Q: The target is a TerB family tellurite resistance protein from Ekhidna sp.

Target sequence: MNDKEKFRIMIQLALVDNQFEETERKFICDLAKQSNISSEELEEIITEELKKKTFEMDLNTDLGFDAKIEILADMVRVMKSDGKVYLSEIKFCEMIAKIFGFKEKSIGMLSKMLKDNGSADWPVLKDKMQKLKS

Starting nanobody, numbered sequentially: DVQLVESGGGLVQPGGSLRLSCAASESISSYDPMAWYRQGPGEQRELVAVIFGERIQNYADSVKGRFTISRDNAKNMVYLLMSNLRPEDTAVYYCNRHDEGPWGQGTQVTVSS

Computed backbone of the complex, before any changes:
Amino acid sequence: MNDKEKFRIMIQLALVDNQFEETERKFICDLAKQSNISSEELEEIITEELKKKTFEMDLNTDLGFDAKIEILADMVRVMKSDGKVYLSEIKFCEMIAKIFGFKEKSIGMLSKMLKDNGSADWPVLKDKMQKLKS
Amino acid sequence: DVQLVESGGGLVQPGGSLRLSCAASESISSYDPMAWYRQGPGEQRELVAVIFGERIQNYADSVKGRFTISRDNAKNMVYLLMSNLRPEDTAVYYCNRHDEGPWGQGTQVTVSS
Repeated sequence: MNDKEKFRIMIQLALVDNQFEETERKFICDLAKQSNISSEELEEIITEELKKKTFEMDLNTDLGFDAKIEILADMVRVMKSDGKVYLSEIKFCEMIAKIFGFKEKSIGMLSKMLKDNGSADWPVLKDKMQKLKS
Repeated sequence: DVQLVESGGGLVQPGGSLRLSCAASESISSYDPMAWYRQGPGEQRELVAVIFGERIQNYADSVKGRFTISRDNAKNMVYLLMSNLRPEDTAVYYCNRHDEGPWGQGTQVTVSS
């Protein structure tokens, strides 16, 4: 999955209840600065997703274990970015986790491991995620 | 417990189309993703399509461009429109709350010339 596809999914998560909050937008923009996505490219993706009535996700299930976990972790970080977590966002993240071959419990575990330091002990996190494969 | 009843299967020639229906016994929250699975002879059940709310969809690579999942929450219905069917699409198709709760009996789809 390329960086554009990853950011498209994160924008879809932020839009799951038809509200793209400013704190979520700022967090996604800041995350994009750490990757290959220019601000112009990100704005194009946001504009495209805002116009759509239906979305077909482009999830590559052939992704490696590490790549799937990184996507899920970024999604959880977006979900938590404004301090409010909605049931719709939790259910969306759980759906993606199941598509990637993980149990629903993986979202709660990621949320706990990613909270206060903004980062994770990746070896420990990956070990726990391996045990949560379905 | 929500009971799910699949229907709309049948015998069809390659290249044909079918529309599968899934009737739920009670309202299903729009926040609960709904999915179609299929199981061919001697195979494990595989995810075919999933829909979140009414607008966000994902498809197995083998059916992209040919199958369309939809749901009508007012009628407690989930649908799978299958187009350009191939012999390898032959399977029993199941509707489920994305691998949760009990499975129904499914509906048989047979694609044969």

A: All structures and binding effects discussed here are computed rather than measured.

Q: The first round tries R55L in the nanobody's CDR2. What does it change?

A: Arg55 lies against the target's Lys53, Thr54 and Phe55, with a backbone hydrogen bond to Phe55. The mutant is expected to be a weaker binder. It has no reliable pose, so its contacts cannot tell us why.

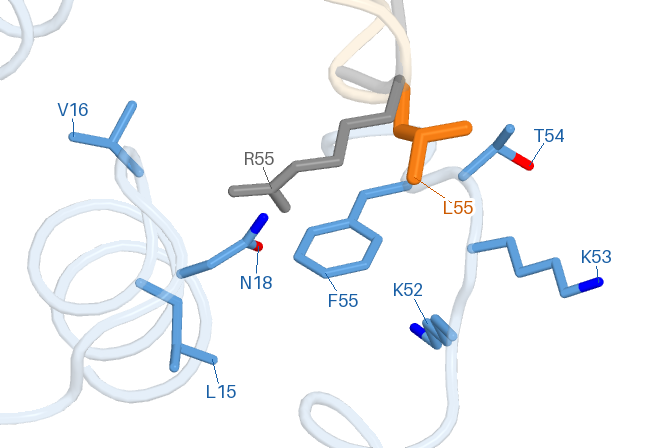
R55L near Lys53, Thr54 and Phe55, overlaid on the earlier pose, with the old side chain gray, the new one orange and target residues blue. Dashes in these pictures mark polar contacts in a single prediction; only those that persist from model to model count as bonds in the text.

Q: What about F52L, also in CDR2?

A: Phe52 nestles among the target's Val16, Ser88, Lys91, Phe92 and Met95. Computed binding goes down with leucine. The variant's placement is uncertain, but a smaller side chain may cover this broad patch less well.

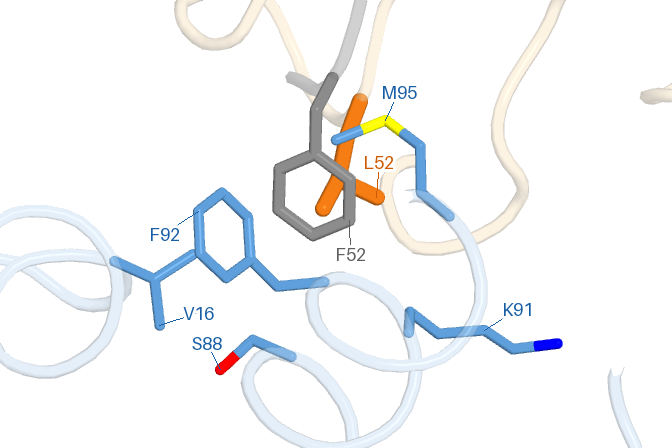
F52L beside the target's Val16, Ser88, Lys91, Phe92 and Met95.

Q: And nearby V50W?

A: Val50 touches the target's Met95. The mutation is computed to be unfavorable, and no dependable complex emerges. Tryptophan may be too bulky here.

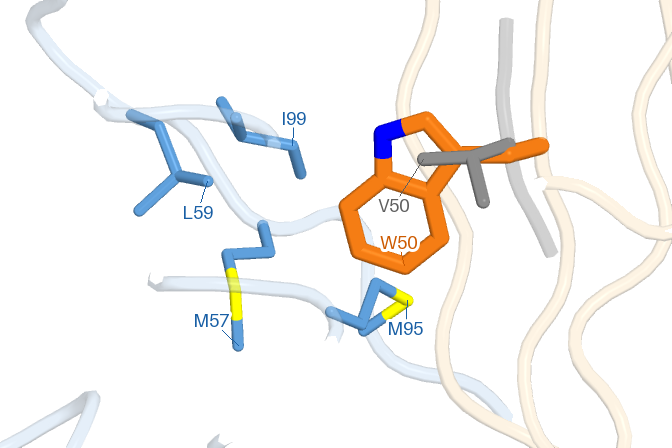
V50W with the target's Met57, Leu59, Met95 and Ile99.

Q: How do P33L, I56T and E100H fare together?

A: Pro33 in CDR1 touches the target's Met95, and Ile56 in CDR2 meets its Phe55, Met57 and Phe92. Glu100 in CDR3 forms a salt bridge with target Lys98, close to the like-charged Glu104. The combination comes out behind in the prediction. Its pose is unclear, and no single mutation can be blamed.

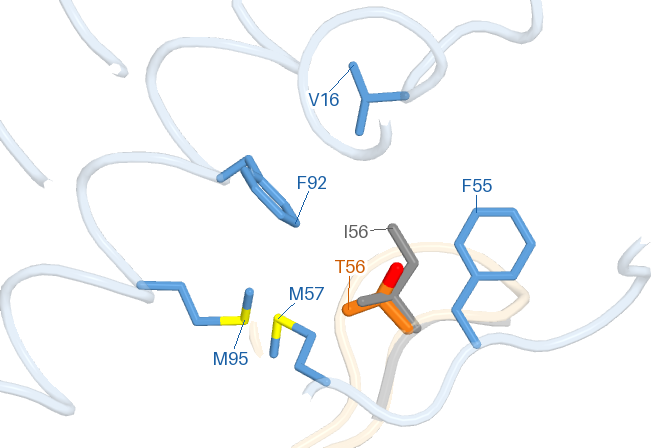
I56T overlaid on the earlier pose, near the target's Phe55, Met57 and Phe92.

Q: What happens with Y31D, F52L and I56V?

A: Tyr31 in CDR1 rests on the target's Ser88, while Phe52 and Ile56 share the patch around its Phe92. This set is expected to reduce affinity, and it cannot be placed with confidence. F52L was unfavorable alone, so it may contribute.

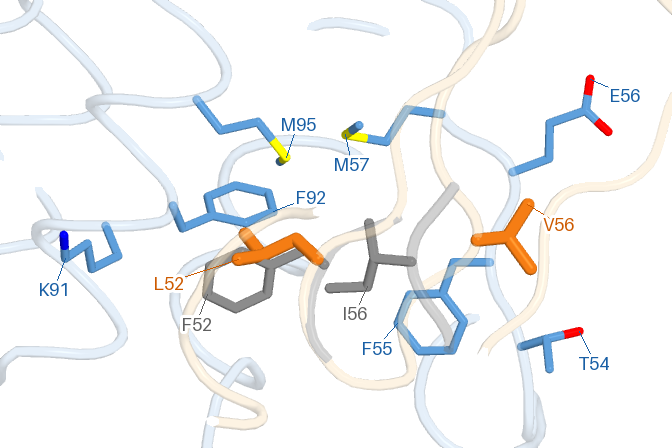
F52L and I56V overlaid on the earlier pose, by the target's Phe55, Phe92 and Met95.

Q: And F52Y, I56W and E100D?

A: Phe52 and Ile56 both touch the target's Phe92, and Glu100 pairs with its Lys98. Computed binding goes down, leaving the starting nanobody as the best design so far. Two enlarged side chains might crowd one patch, but without a trustworthy pose that is a guess.

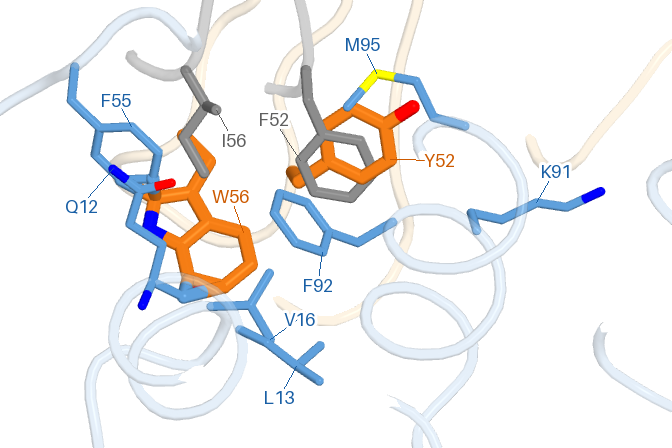
I56W and F52Y among the target's Gln12, Val16, Phe55 and Phe92.

Q: What does I56H do by itself?

A: Ile56 makes only nonpolar contacts, with the target's Phe55, Met57 and Phe92. Histidine is expected to enhance affinity greatly and is carried forward. It keeps those neighbors, adds the target's Gln12 and Val16, and hydrogen-bonds to the Gln12 backbone, although binder Asn58 stops packing against target Met57. A compact ring with polar nitrogens probably suits a greasy site that also offers a backbone partner.

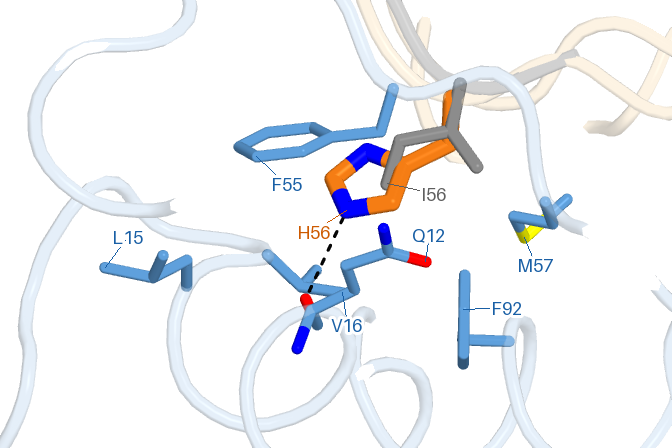
I56H with the target's Gln12, Val16, Phe55, Met57 and Phe92.

Q: Building on that, what about N58F?

A: Asn58 in CDR2 hydrogen-bonds to the backbone of the target's Met57 and touches its Leu59 and Ile99. Phenylalanine comes out ahead in the prediction and is kept. The hydrogen bond goes, but the ring lies against the target's Leu59, Thr61 and Ile99. Covering this largely hydrophobic surface seems to be worth more.

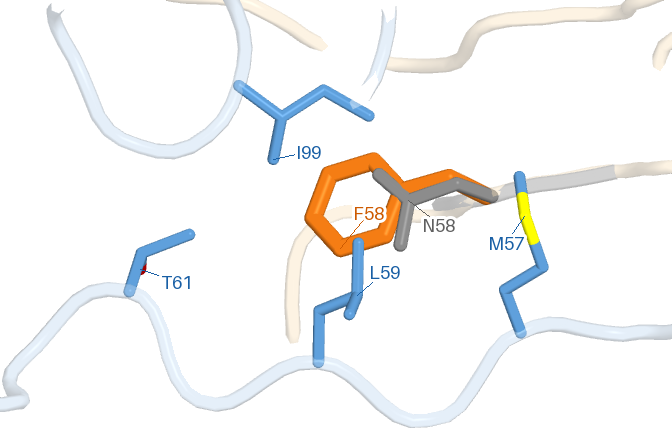
N58F beside the target's Met57, Leu59, Thr61 and Ile99.

Q: In CDR3, how does H98G fare?

A: His98 contacts the target's Met95, Lys98 and Ile99, and its backbone hydrogen-bonds to that lysine. Computed binding goes down sharply. Glycine only grazes the target's Lys98 and Glu104. Lost side-chain packing is the likely cause, perhaps along with a looser loop.

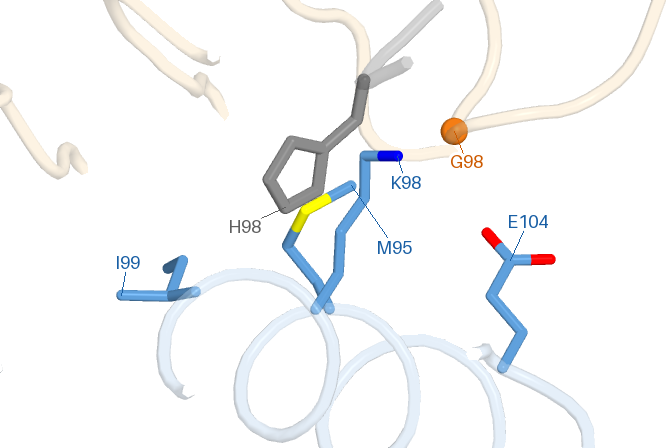
H98G near the target's Met95, Lys98, Ile99 and Glu104.

Q: What does R55L do now, with His56 and Phe58 present?

A: Here Arg55 hydrogen-bonds to the target's Asn18 and the backbones of its Lys52 and Lys53, besides packing and pairing backbones with Phe55. The mutant is expected to be a much weaker binder. Leucine keeps the backbone pairing and touches the target's Thr54 and Phe55, but the other hydrogen bonds vanish, and His56 loses target Met57. Arginine's polar tip appears to matter.

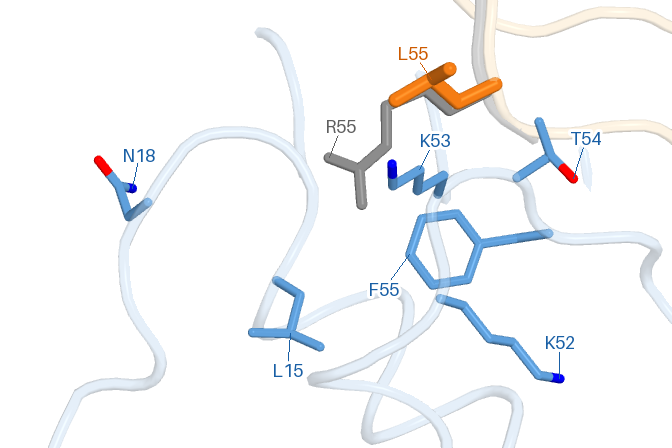
R55L with the target's Asn18, Lys52, Lys53, Thr54 and Phe55.

Q: And R55M combined with Y59L and R97Y?

A: Arg55 makes those same bonds, Tyr59 in CDR2 leans on the target's Glu56, and Arg97 in CDR3 has no consistent target contact. The trio is computed to be highly unfavorable. Met55 touches the target's Lys53 and Thr54 but retains only its backbone hydrogen bond, Leu59 has no steady partner, and Tyr97 skims the target's Lys98 and Glu104. The binder's Leu47 and Asp99 gain contacts, while His56 and His98 lose some. Losing Arg55 plausibly hurts again, though this round does not isolate it.

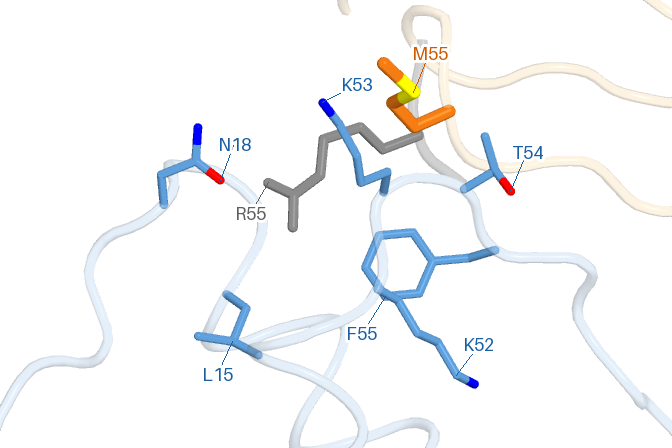
R55M near the target's Asn18, Lys52, Lys53, Thr54 and Phe55.

Q: What comes of Q57Y, Y59R and D99G?

A: Gln57 in CDR2 pairs its backbone with the target's Phe55 and Met57, Tyr59 touches target Glu56, and Asp99 in CDR3 has no regular partner. Computed binding goes up, making this the best design so far. Tyr57 preserves the backbone bonds and adds packing on the target's Phe55 and Glu56, while Arg59 forms a salt bridge with that glutamate. Gly99 just brushes target Lys98, and Tyr31 picks up target Leu87. The packing and charge pairing could both help, but this round cannot divide the credit.

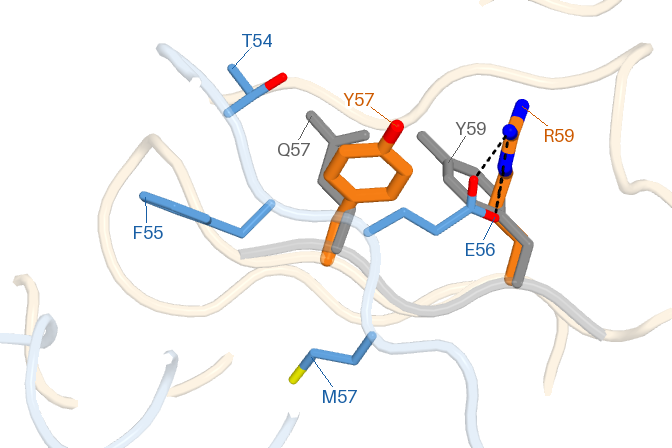
Q57Y and Y59R along the target's Thr54, Phe55, Glu56 and Met57.

Q: From there, what about V50F?

A: Val50 now touches the target's Met95 and Ile99. Phenylalanine comes out far behind in the prediction. It keeps only Ile99, and although Tyr31 gains a hydrogen bond to target Asp17, the binder's Tyr31, Phe58 and His98 each lose a packing partner. Taken with V50W, this suggests there is little room for a large ring.

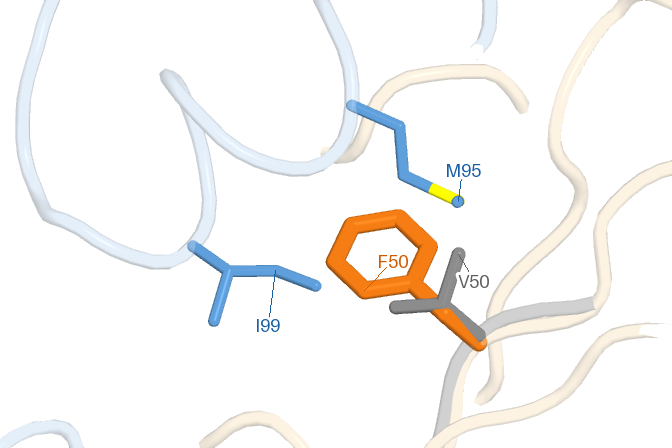
V50F beside the target's Met95 and Ile99.

Q: How does R59Y compare?

A: It swaps Arg59, salt-bridged to the target's Glu56, for the original tyrosine. This is expected to reduce affinity. Tyrosine still touches Glu56 but cannot pair with its charge, and several neighboring contacts shift. As a single mutation, it supports a contribution from Arg59, probably through the salt bridge.

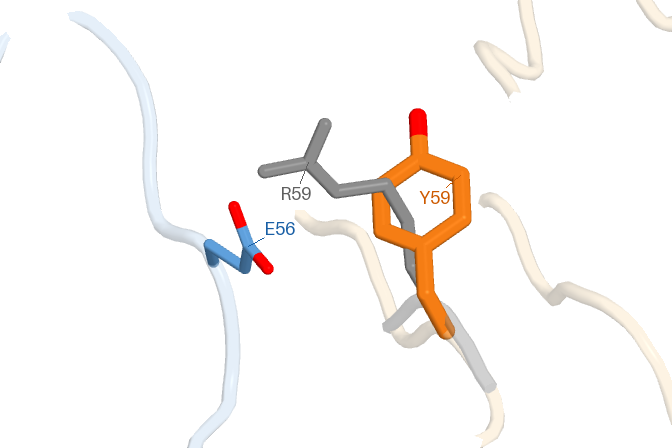
R59Y next to the target's Glu56.

Q: And F58I?

A: Phe58 spans the target's Leu59, Thr61 and Ile99. Computed binding goes down steeply. Isoleucine touches the target's Met57 and Leu59 but misses Thr61 and Ile99, and binder Val50 loses Ile99 too. Hydrophobicity alone seems insufficient without the ring's reach.

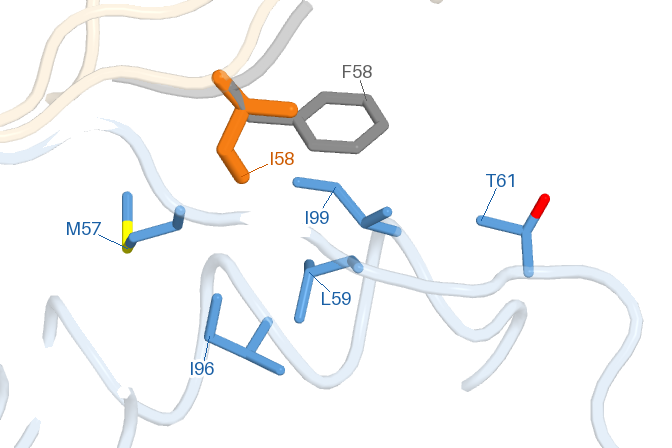
F58I with the target's Met57, Leu59, Thr61 and Ile99.

Q: What about Y31H, D32W and Y57H?

A: In CDR1, Tyr31 covers the target's Leu87, Ser88 and Lys91, and Asp32 forms a salt bridge with that lysine. Tyr57 runs along the target's Phe55 to Met57. The variant is expected to be a far weaker binder. His31 no longer reaches Lys91, Trp32 touches it without a salt bridge, and His57 keeps tyrosine's contacts. The binder's Phe58 and His98 also lose some packing. The missing charge pair is a reasonable suspect, though it is not tested alone.

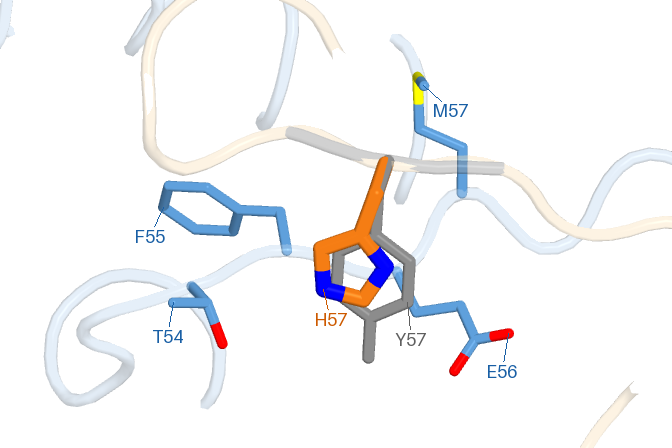
Y57H along the target's Thr54, Phe55, Glu56 and Met57.

Q: Which design is best overall?

A: The one carrying I56H, Q57Y, N58F, Y59R and D99G. It is expected to be a much stronger binder than the start, and its interface is predicted with confidence.

Final sequence: DVQLVESGGGLVQPGGSLRLSCAASESISSYDPMAWYRQGPGEQRELVAVIFGERHYFRADSVKGRFTISRDNAKNMVYLLMSNLRPEDTAVYYCNRHGEGPWGQGTQVTVSS

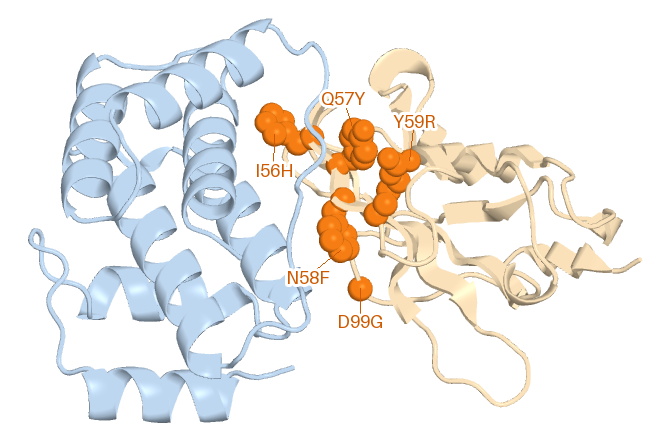
The final complex, with the target pale blue, the binder pale orange and side chains that differ from the start as orange spheres.

Q: What does this target want from a binder?

A: The predictions favor an interface centered on CDR2, with the backbones of binder positions 55 and 57 hydrogen-bonded to the target's Phe55 to Met57 loop. Along that stretch, they prefer a long hydrogen-bonding arginine at 55, a compact polar histidine ring at 56, phenylalanines at 52 and 58 against largely hydrophobic patches, and a positive charge at 59 facing target Glu56.

Around this core, binder His98 supplies packing on the target's Met95, Lys98 and Ile99. The best design also pairs its Asp32, framework Lys64 and Glu100 with the target's Lys91, Asp58 and Lys98, respectively, though none of these salt bridges is tested alone. The predictions argue against bulky rings at binder position 50, aliphatic replacements at 52 or 58, nonpolar side chains at 55, and glycine at 98.